The target is a carbohydrate binding module family 25 domain-containing protein from Bacillota, possibly a single domain of it, with the sequence: MHYETHEVPVKVKPMPITYGERVTVLYNGILGQNPGEEVYVHTGYGRNDNWRMVKDIKMEKTRSGWEASFTVTDDSRLNMCFKDNHNRWDNNYGKNWSFEVHNGELGI

The starting binder is a nanobody (VHH), with the sequence: EVQLVESGGGLVQPGGSLTLSCAASGFTVSDYLMAWYRQAPGKKRELVAGIFPPGNKNYADSVKGRFTISRDNAKNSVYLQMNSLRAEDTAVYYCAASEYDDLDNLDLFYWGQGTLVTVSS

In silico complex, binder last:
Amino acid sequence: MHYETHEVPVKVKPMPITYGERVTVLYNGILGQNPGEEVYVHTGYGRNDNWRMVKDIKMEKTRSGWEASFTVTDDSRLNMCFKDNHNRWDNNYGKNWSFEVHNGELGI
Amino acid sequence: EVQLVESGGGLVQPGGSLTLSCAASGFTVSDYLMAWYRQAPGKKRELVAGIFPPGNKNYADSVKGRFTISRDNAKNSVYLQMNSLRAEDTAVYYCAASEYDDLDNLDLFYWGQGTLVTVSS
């Protein structure tokens, strides 16, 4: 039996995410499907119920989807959702996307 | 016309609780960055809490764990639940609304008239 492989709407690389390093966000969700649309990643750090350092970063359309690269500037969780140039949002049905950030001191 | 009307301010004892309300008109609160700012005498206006259109929130470090921002889209209103109040929370509290996602640029906000909160024994 062959499992169907599904492309997830948001990927972050490299994984694991490390404080102080650059990451690239790849977005293939519900926004940005039509010509002339713009997509922004809306980022913040910390608990999913309290985002610090909130920023909107314009994404570039590539053959792989919408991409943005930036330096991770906090060692708490990286949270994100997406908006377009028509004030439409993709927030993963209210859950957003949240990723651990490692400070280089975790684990052995 | 954009209008923001705050209510619920008053005198409260340290450790007490208070709920501030902001009734908005002229726009839909879920489409705007909604925020509470406060200003104590002789100080600059500072962010207390914000809620972005998709529902993610931001709190000032001094209030996190004690204050909660929320909105009721049916009533087109925003609330600030303030618990464990301290004397340093004494200020005029302002409801603010912006078409933009920028908490740091106060020129982008529409402002209410403010409601006074006094925390004193």
């Amino acid at each position: 039996m062959h499992y169907e492989t599904h492309e997830v709407p948001v990927k972050v690389k490299p994984m694991p995410i490390t404080y102080g390093e650059r990451v690239t966000v790849l977005y293939n969700g519900i926004l940005g499907q039509n010509p002339g649309e713009e997509v922004y990643v809306h980022t913040g750090y910390g608990r999913n119920d309290n985002w610090r350092m909130v920023k909107d970063i314009k994404m570039e359309k590539t053959r792989s989807g919408w991409e943005a690269s930036f330096t991770v500037t906090d060692d708490s969780r990286l949270n994100m959702c997406f908006k377009d140039n028509h004030n439409r949002w993709d927030n993963n049905y209210g859950k957003n996307w949240s990723f651990e950030v490692h400070n280089g001191e975790l684990g052995i | 016309e954009v209008q923001l009307v705050e209510s619920g301010g008053g005198l409260v004892q340290p450790g007490g609780s208070l709920t501030l309300s902001c009734a908005a008109s002229g726009f839909t609160v879920s489409d705007y960055l909604m925020a509470w700012y406060r200003q104590a005498p002789g100080k600059k206006r500072e962010l207390v809490a914000g809620i972005f259109p998709p529902g993610n929130k931001n709190y000032a470090d001094s209030v996190k764990g004690r204050f909660t921002i929320s909105r009721d889209n049916a009533k087109n209103s925003v609330y600030l639940q303030m618990n464990s109040l301290r004397a340093e929370d004494t200020a005029v509290y302002y409801c603010a609304a912006s078409e933009y996602d920028d908490l740091d640029n106060l020129d982008l906000f529409y402002w209410g008239q403010g409601t006074l909160v006094t925390v004193s024994s």

Residues are numbered sequentially along each chain, not by an antibody convention. The site on the target includes His42, Asp56, Cys81, Lys83 and Trp89 in strands, and Asn50, Trp51, Val54 and Asn91 in loops. The starting nanobody meets it with CDR2, between Phe52 and Tyr59, and with Asp101 of CDR3. Binding has not been measured, and every structure and effect described here comes from structure prediction. Each round modifies the best design so far, the incumbent, and is judged against it.

The first round combines F52M and P53S, and is predicted to weaken binding greatly. In the starting CDR2, Phe52 rests against the target's His42 and Val54, and Pro53 against its Trp89. The variant cannot be placed reliably on the target. Exchanging two rings for a flexible chain and a small polar group plausibly costs both packing and loop rigidity, although the two effects cannot be separated.

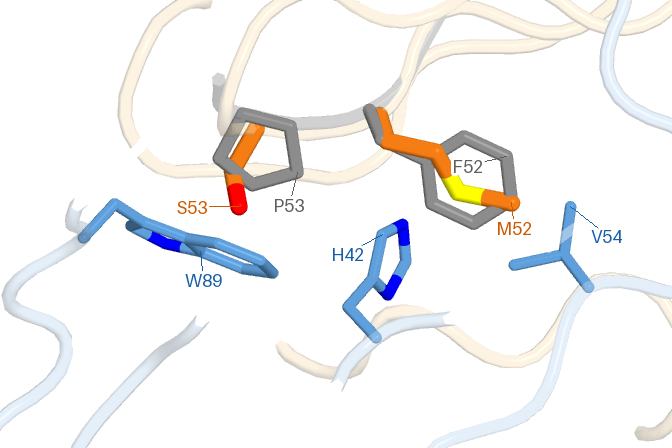
F52M and P53S are laid onto the incumbent's pose, with old side chains in gray, new ones in orange and target residues His42, Val54 and Trp89 in blue. The close-ups each come from a single predicted structure, whose polar contacts are dashed; the description keeps to bonds found in a majority of the models.

In round two, P54L with N58M sharply diminishes predicted binding. The binder's Pro54 lies against the target's Cys81, Trp89 and Asn91, with a backbone hydrogen bond to the last, while binder Asn58 bonds to the backbone of target Trp51. No dependable complex emerges. Leucine may fit the proline's niche poorly, and methionine lacks the hydrogen-bonding amide, so either could be responsible.

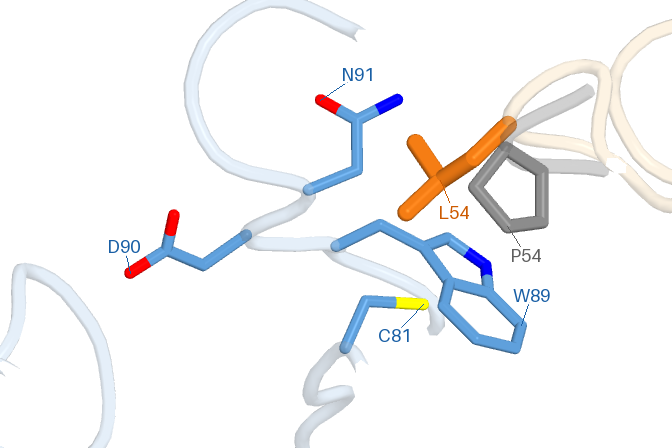
P54L is overlaid on the incumbent's pose beside target Cys81, Trp89 and Asn91.

Round three pairs P54G with D101E, and a large loss of binding is predicted. The binder's Asp101 touches target His42 and Trp89 and forms a salt bridge with Lys83, while lying near the like charge of target Asp56. Glutamate carries that charge on a longer arm, and glycine removes the ring of binder Pro54 and frees the backbone. With the variant's placement uncertain, neither can be singled out.

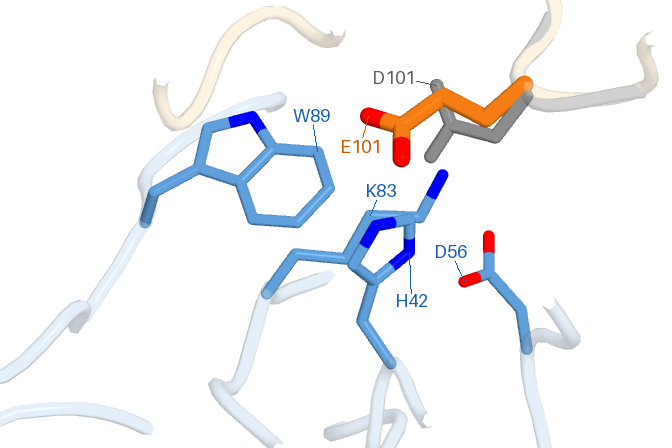
D101E is superimposed on the incumbent's pose among target His42, Asp56, Lys83 and Trp89.

P53V and N58L, in round four, are predicted to diminish binding severely. Valine alters the residue that meets target Trp89, and leucine, although close to asparagine in size, has no polar group to offer the backbone of target Trp51. Losing that hydrogen bond is a reasonable suspicion, but there is no trustworthy pose to check it against.

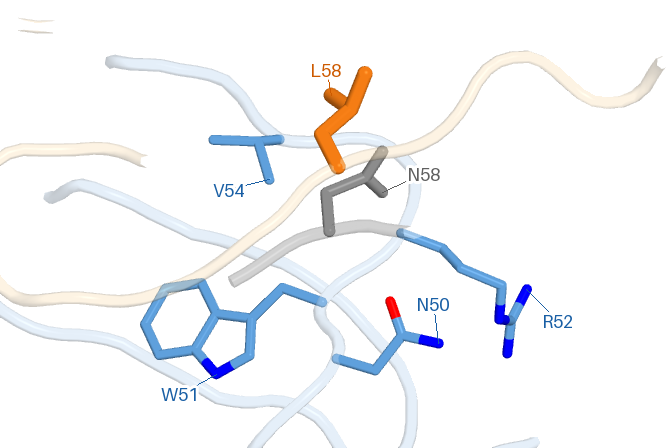
N58L is shown with target Asn50, Trp51, Arg52 and Val54.

Round five makes the single substitution P54Y, which is predicted to weaken binding. A large phenolic side chain replaces the compact ring that sits against target Cys81, Trp89 and Asn91, and the binding mode becomes uncertain. Here the loss belongs to one position, suggesting that proline's shape, its backbone constraint or both are important.

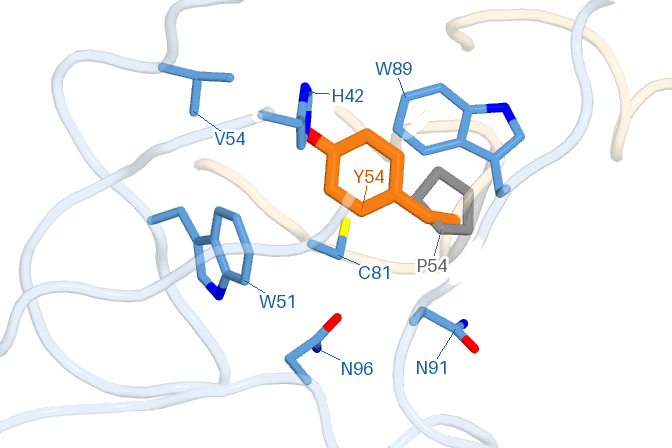
P54Y is laid onto the incumbent's pose, with target residues including Trp51, Cys81, Trp89 and Asn91.

With N56V and D101T in round six, predicted binding weakens markedly. The binder's Asn56 hydrogen-bonds to target His42 and leans on target Trp51, and a valine side chain cannot supply that bond. Threonine removes the charge that pairs with target Lys83, but also the likely repulsion from target Asp56. The model settles on no clear arrangement, leaving the balance unknown.

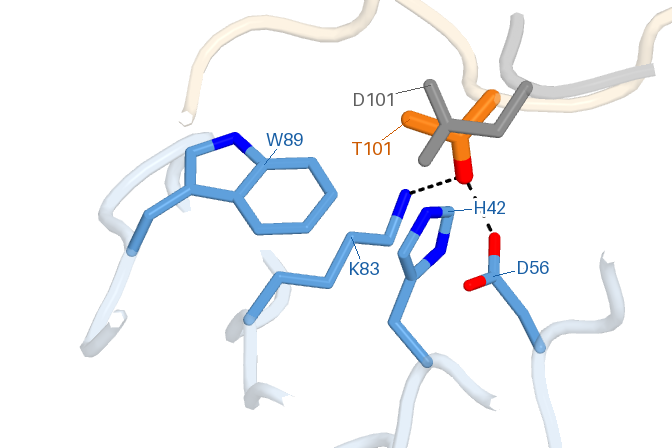
D101T appears beside target His42, Asp56, Lys83 and Trp89.

Round seven, P54T alone, is predicted to weaken binding greatly. The fit against target Cys81, Trp89 and Asn91 gives way to an unresolved interface. Since the modestly sized threonine fares even worse than tyrosine, bulk alone cannot explain the losses at this position. The likelier common cause is removal of the proline ring, which may hold CDR2 in shape.

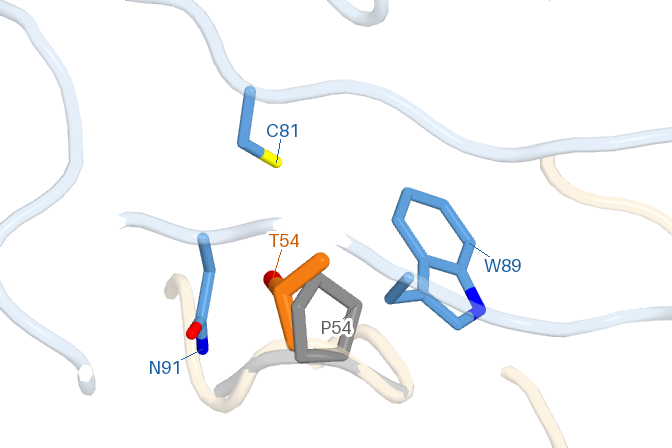
P54T is overlaid on the incumbent's pose next to target Cys81, Trp89 and Asn91.

In round eight, F52N and K57N are predicted to diminish binding steeply. Asparagine offers target His42 and Val54 much less nonpolar surface than phenylalanine does. The binder's Lys57 pairs with target Trp51 backbone to backbone, which another side chain could in principle allow. Chemistry therefore points to F52N, but the substitutions are not separated and the modelled complex is unreliable.

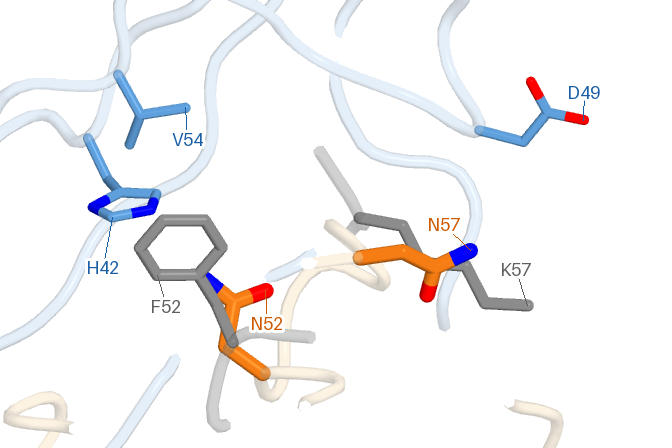
F52N and K57N are drawn with target His42, Asp49 and Val54.

Round nine, N58S alone, is predicted to strengthen binding. Serine hydrogen-bonds to the backbone of target Trp51 just as asparagine does, so the contacts do not explain the gain. Its shorter side chain may make the bond with less crowding or less loss of freedom. The N58S variant becomes the incumbent.

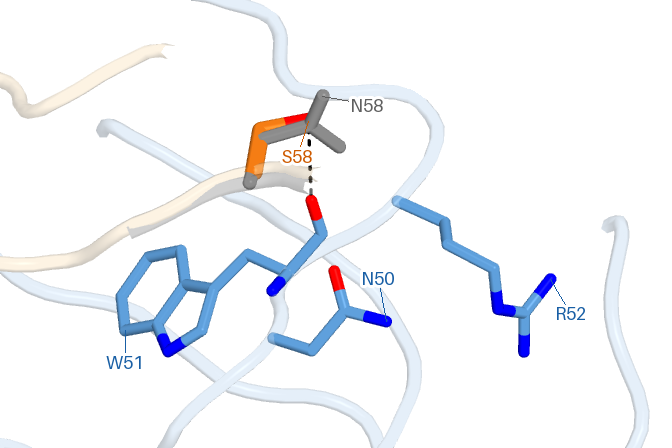
N58S is shown beside target Asn50, Trp51 and Arg52.

P53I and D101E, in round ten, are predicted to weaken binding considerably. Isoleucine still contacts target Trp89. In the incumbent, Asp101 touches the target's His42, Asp56 and Trp89 and pairs with its Lys83, whereas glutamate keeps only the contacts with His42 and Trp89. The missing salt bridge may contribute, as may a CDR2 loop deprived of one proline.

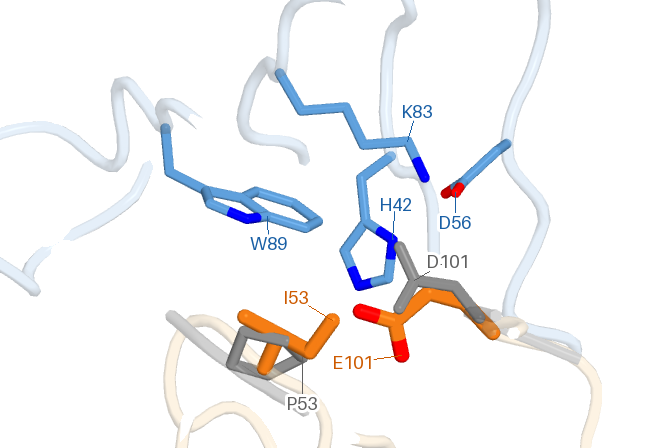
D101E and P53I appear with target His42, Asp56, Lys83 and Trp89.

Round eleven combines Y59I and D101S, and is predicted to boost binding. Isoleucine preserves tyrosine's packing and backbone hydrogen bond with target Asn50. Serine gives up aspartate's packing and its salt bridge to target Lys83, but replaces a like-charge encounter with target Asp56 by a hydrogen bond. That exchange is a plausible source of the gain, although Y59I may share in it. Both substitutions are carried forward with N58S.

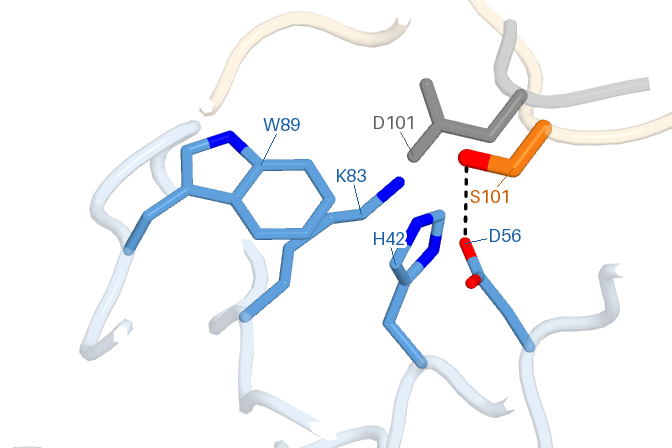
D101S is shown among target His42, Asp56, Lys83 and Trp89.

In round twelve, S58N with S98N strongly diminishes predicted binding. The binder's restored Asn58 now lies against target Val54 instead of bonding to the Trp51 backbone. Binder position 98, in CDR3, has no persistent target contact in either form, yet the nearby Tyr100 gains a backbone hydrogen bond to target Lys83 and Ser101 loses its bond to target Asp56. This suggests an indirect shift of CDR3.

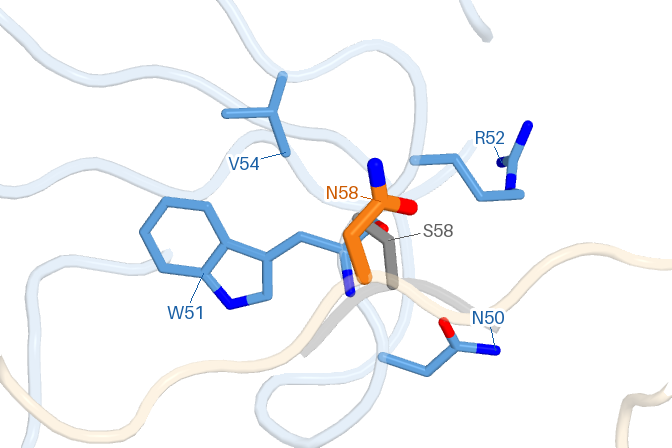
S58N is drawn with target Asn50, Trp51, Arg52 and Val54.

I59K, in round thirteen, leaves predicted binding essentially unchanged. Lysine, like isoleucine and tyrosine, rests against target Asn50 and bonds to it through the binder's backbone. That three such different residues keep the same contacts suggests the side chain's identity matters little to them. The incumbent retains Ile59.

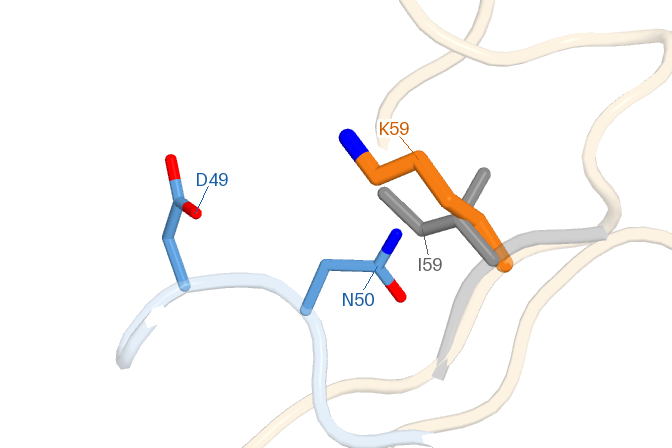
I59K appears next to target Asp49 and Asn50.

Round fourteen introduces F52P and N56S, which are predicted to weaken binding drastically. Both original residues engage target His42, Phe52 by packing and Asn56 by a hydrogen bond, and the variant has no well-defined pose. A third consecutive proline could distort CDR2 while removing its aromatic ring, and serine may be too short to reach the histidine.

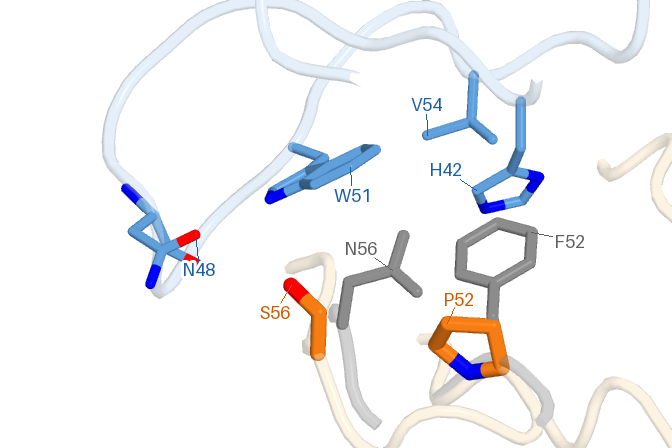
N56S and F52P are laid onto the incumbent's pose near target His42, Trp51 and Val54.

For N56F, in round fifteen, the prediction is greatly diminished binding. Phenylalanine might seem a suitable neighbor for target Trp51, but it cannot reproduce the hydrogen bond to target His42 and needs more room. No convincing complex is obtained. This single substitution suggests that the position calls for a small polar group, although it does not distinguish size from polarity.

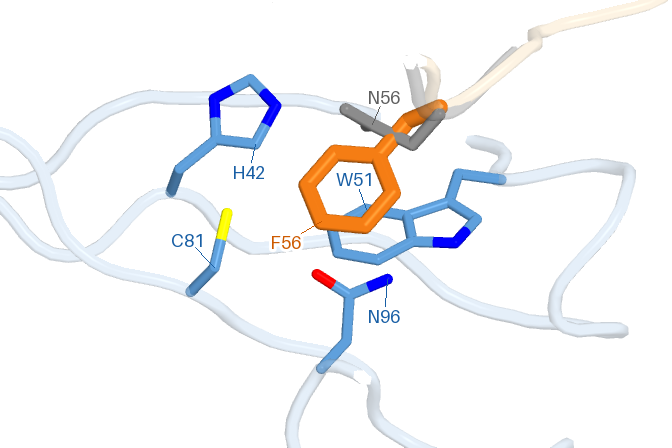
N56F is superimposed on the incumbent's pose among target His42, Trp51, Cys81 and Asn96.

Round sixteen makes P53V on its own, and it is predicted to weaken binding. Valine maintains the contact with target Trp89, as isoleucine does in round ten, so no lost contact accounts for the result. Proline probably supplies something these branched residues lack, such as a restrained backbone or a closer fit to the indole ring.

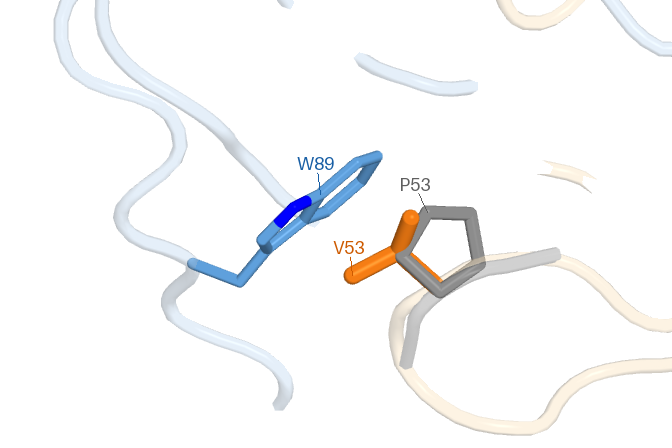
P53V is shown against target Trp89.

Y100E and S101N, in round seventeen, are predicted to strengthen binding. The binder's Asn101 keeps the hydrogen bond to target Asp56 and adds packing against that residue and target His42. Its neutral amide appears to recover some of aspartate's fit without the repulsion. Binder position 100 makes no lasting target contact before or after, though an indirect contribution cannot be excluded. Both substitutions enter the incumbent.

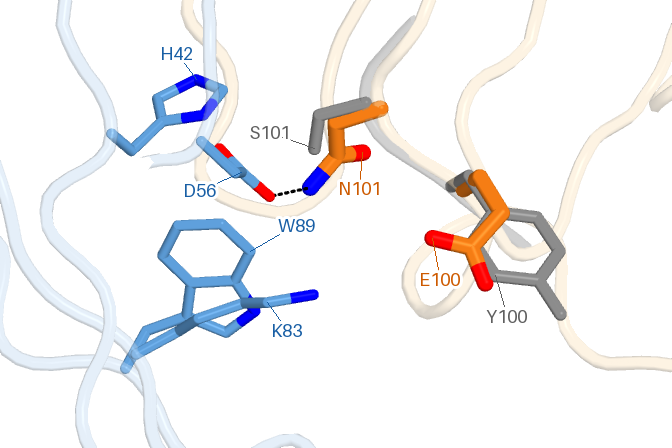
S101N and Y100E are drawn with target His42, Asp56, Lys83 and Trp89.

In round eighteen, S58F and I59S are predicted to diminish binding sharply. The binder's Phe58 lies against target Arg52 and forfeits the hydrogen bond to the Trp51 backbone. Its Ser59 keeps the backbone bond to target Asn50 but no longer packs against it. The new aromatic contact apparently fails to offset these losses along the target loop.

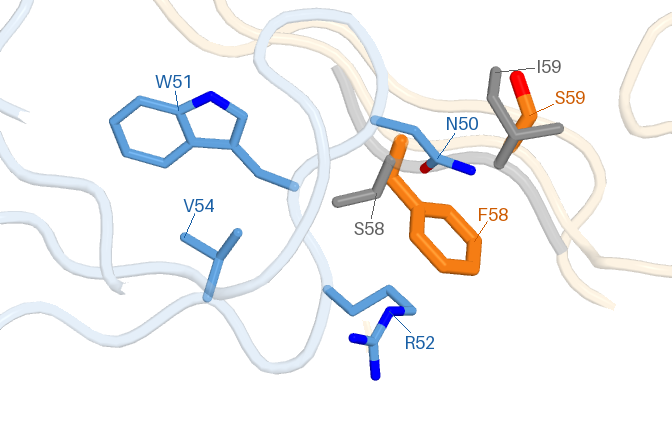
S58F and I59S appear beside target Asn50, Trp51, Arg52 and Val54.

Round nineteen pairs P53V with S58M, and predicted binding weakens greatly. Valine again replaces the proline facing target Trp89, methionine removes the hydroxyl that bonds to target Trp51, and the binder's position becomes uncertain. Because P53V alone is milder and keeps a defined pose, S58M probably adds to the damage, although the two rounds start from different incumbents.

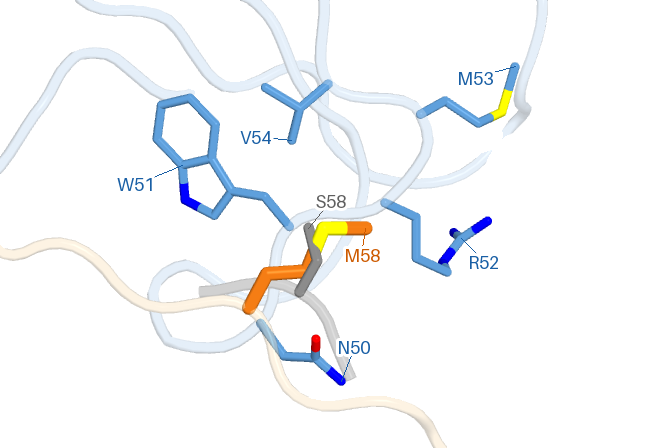
S58M is shown with target Asn50, Trp51, Arg52, Met53 and Val54.

The best design overall is that of round seventeen, which differs from the start by N58S, Y59I, Y100E and D101N. It is predicted to bind far more strongly than the starting nanobody, and its interface is modelled with confidence. Its sequence is: EVQLVESGGGLVQPGGSLTLSCAASGFTVSDYLMAWYRQAPGKKRELVAGIFPPGNKSIADSVKGRFTISRDNAKNSVYLQMNSLRAEDTAVYYCAASEENDLDNLDLFYWGQGTLVTVSS

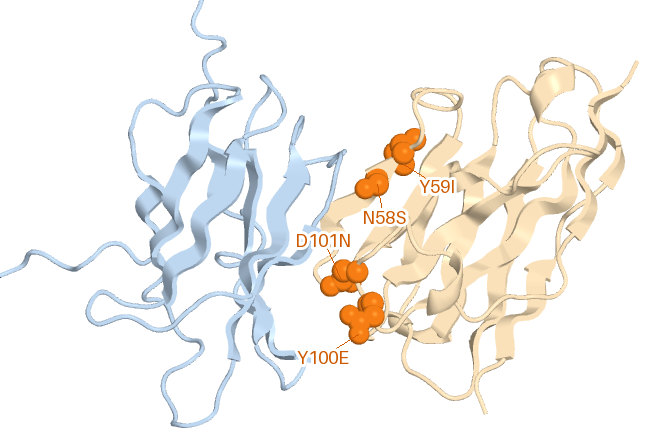
The whole final complex is shown with the target in pale blue, the binder in pale orange and the side chains that differ from the start as orange spheres.

Against this target, the predictions favor a CDR2 that presents three rings: Phe52 against the target's His42 and Val54, Pro53 against its Trp89, and Pro54 against its Cys81, Trp89 and Asn91. Single substitutions support both prolines, whereas the case for Phe52 rests on paired changes. The following stretch of the binder is favored as a line of hydrogen bonds, from Asn56 to target His42, from the Lys57 backbone and a small polar Ser58 to the backbone of target Trp51, and from the backbone of residue 59 to target Asn50. That last binder position accepts isoleucine or lysine about equally, both being large enough to pack there.

In CDR3, the predictions favor a neutral hydrogen-bonding residue at position 101, with asparagine in the best design, facing target Asp56 even at the price of the salt bridge to target Lys83. This preference also comes from paired changes. The predictions argue against replacing either proline or the aromatic ring at binder position 52, placing hydrophobic side chains at binder positions 56 and 58, and setting a negative charge beside the target's Asp56.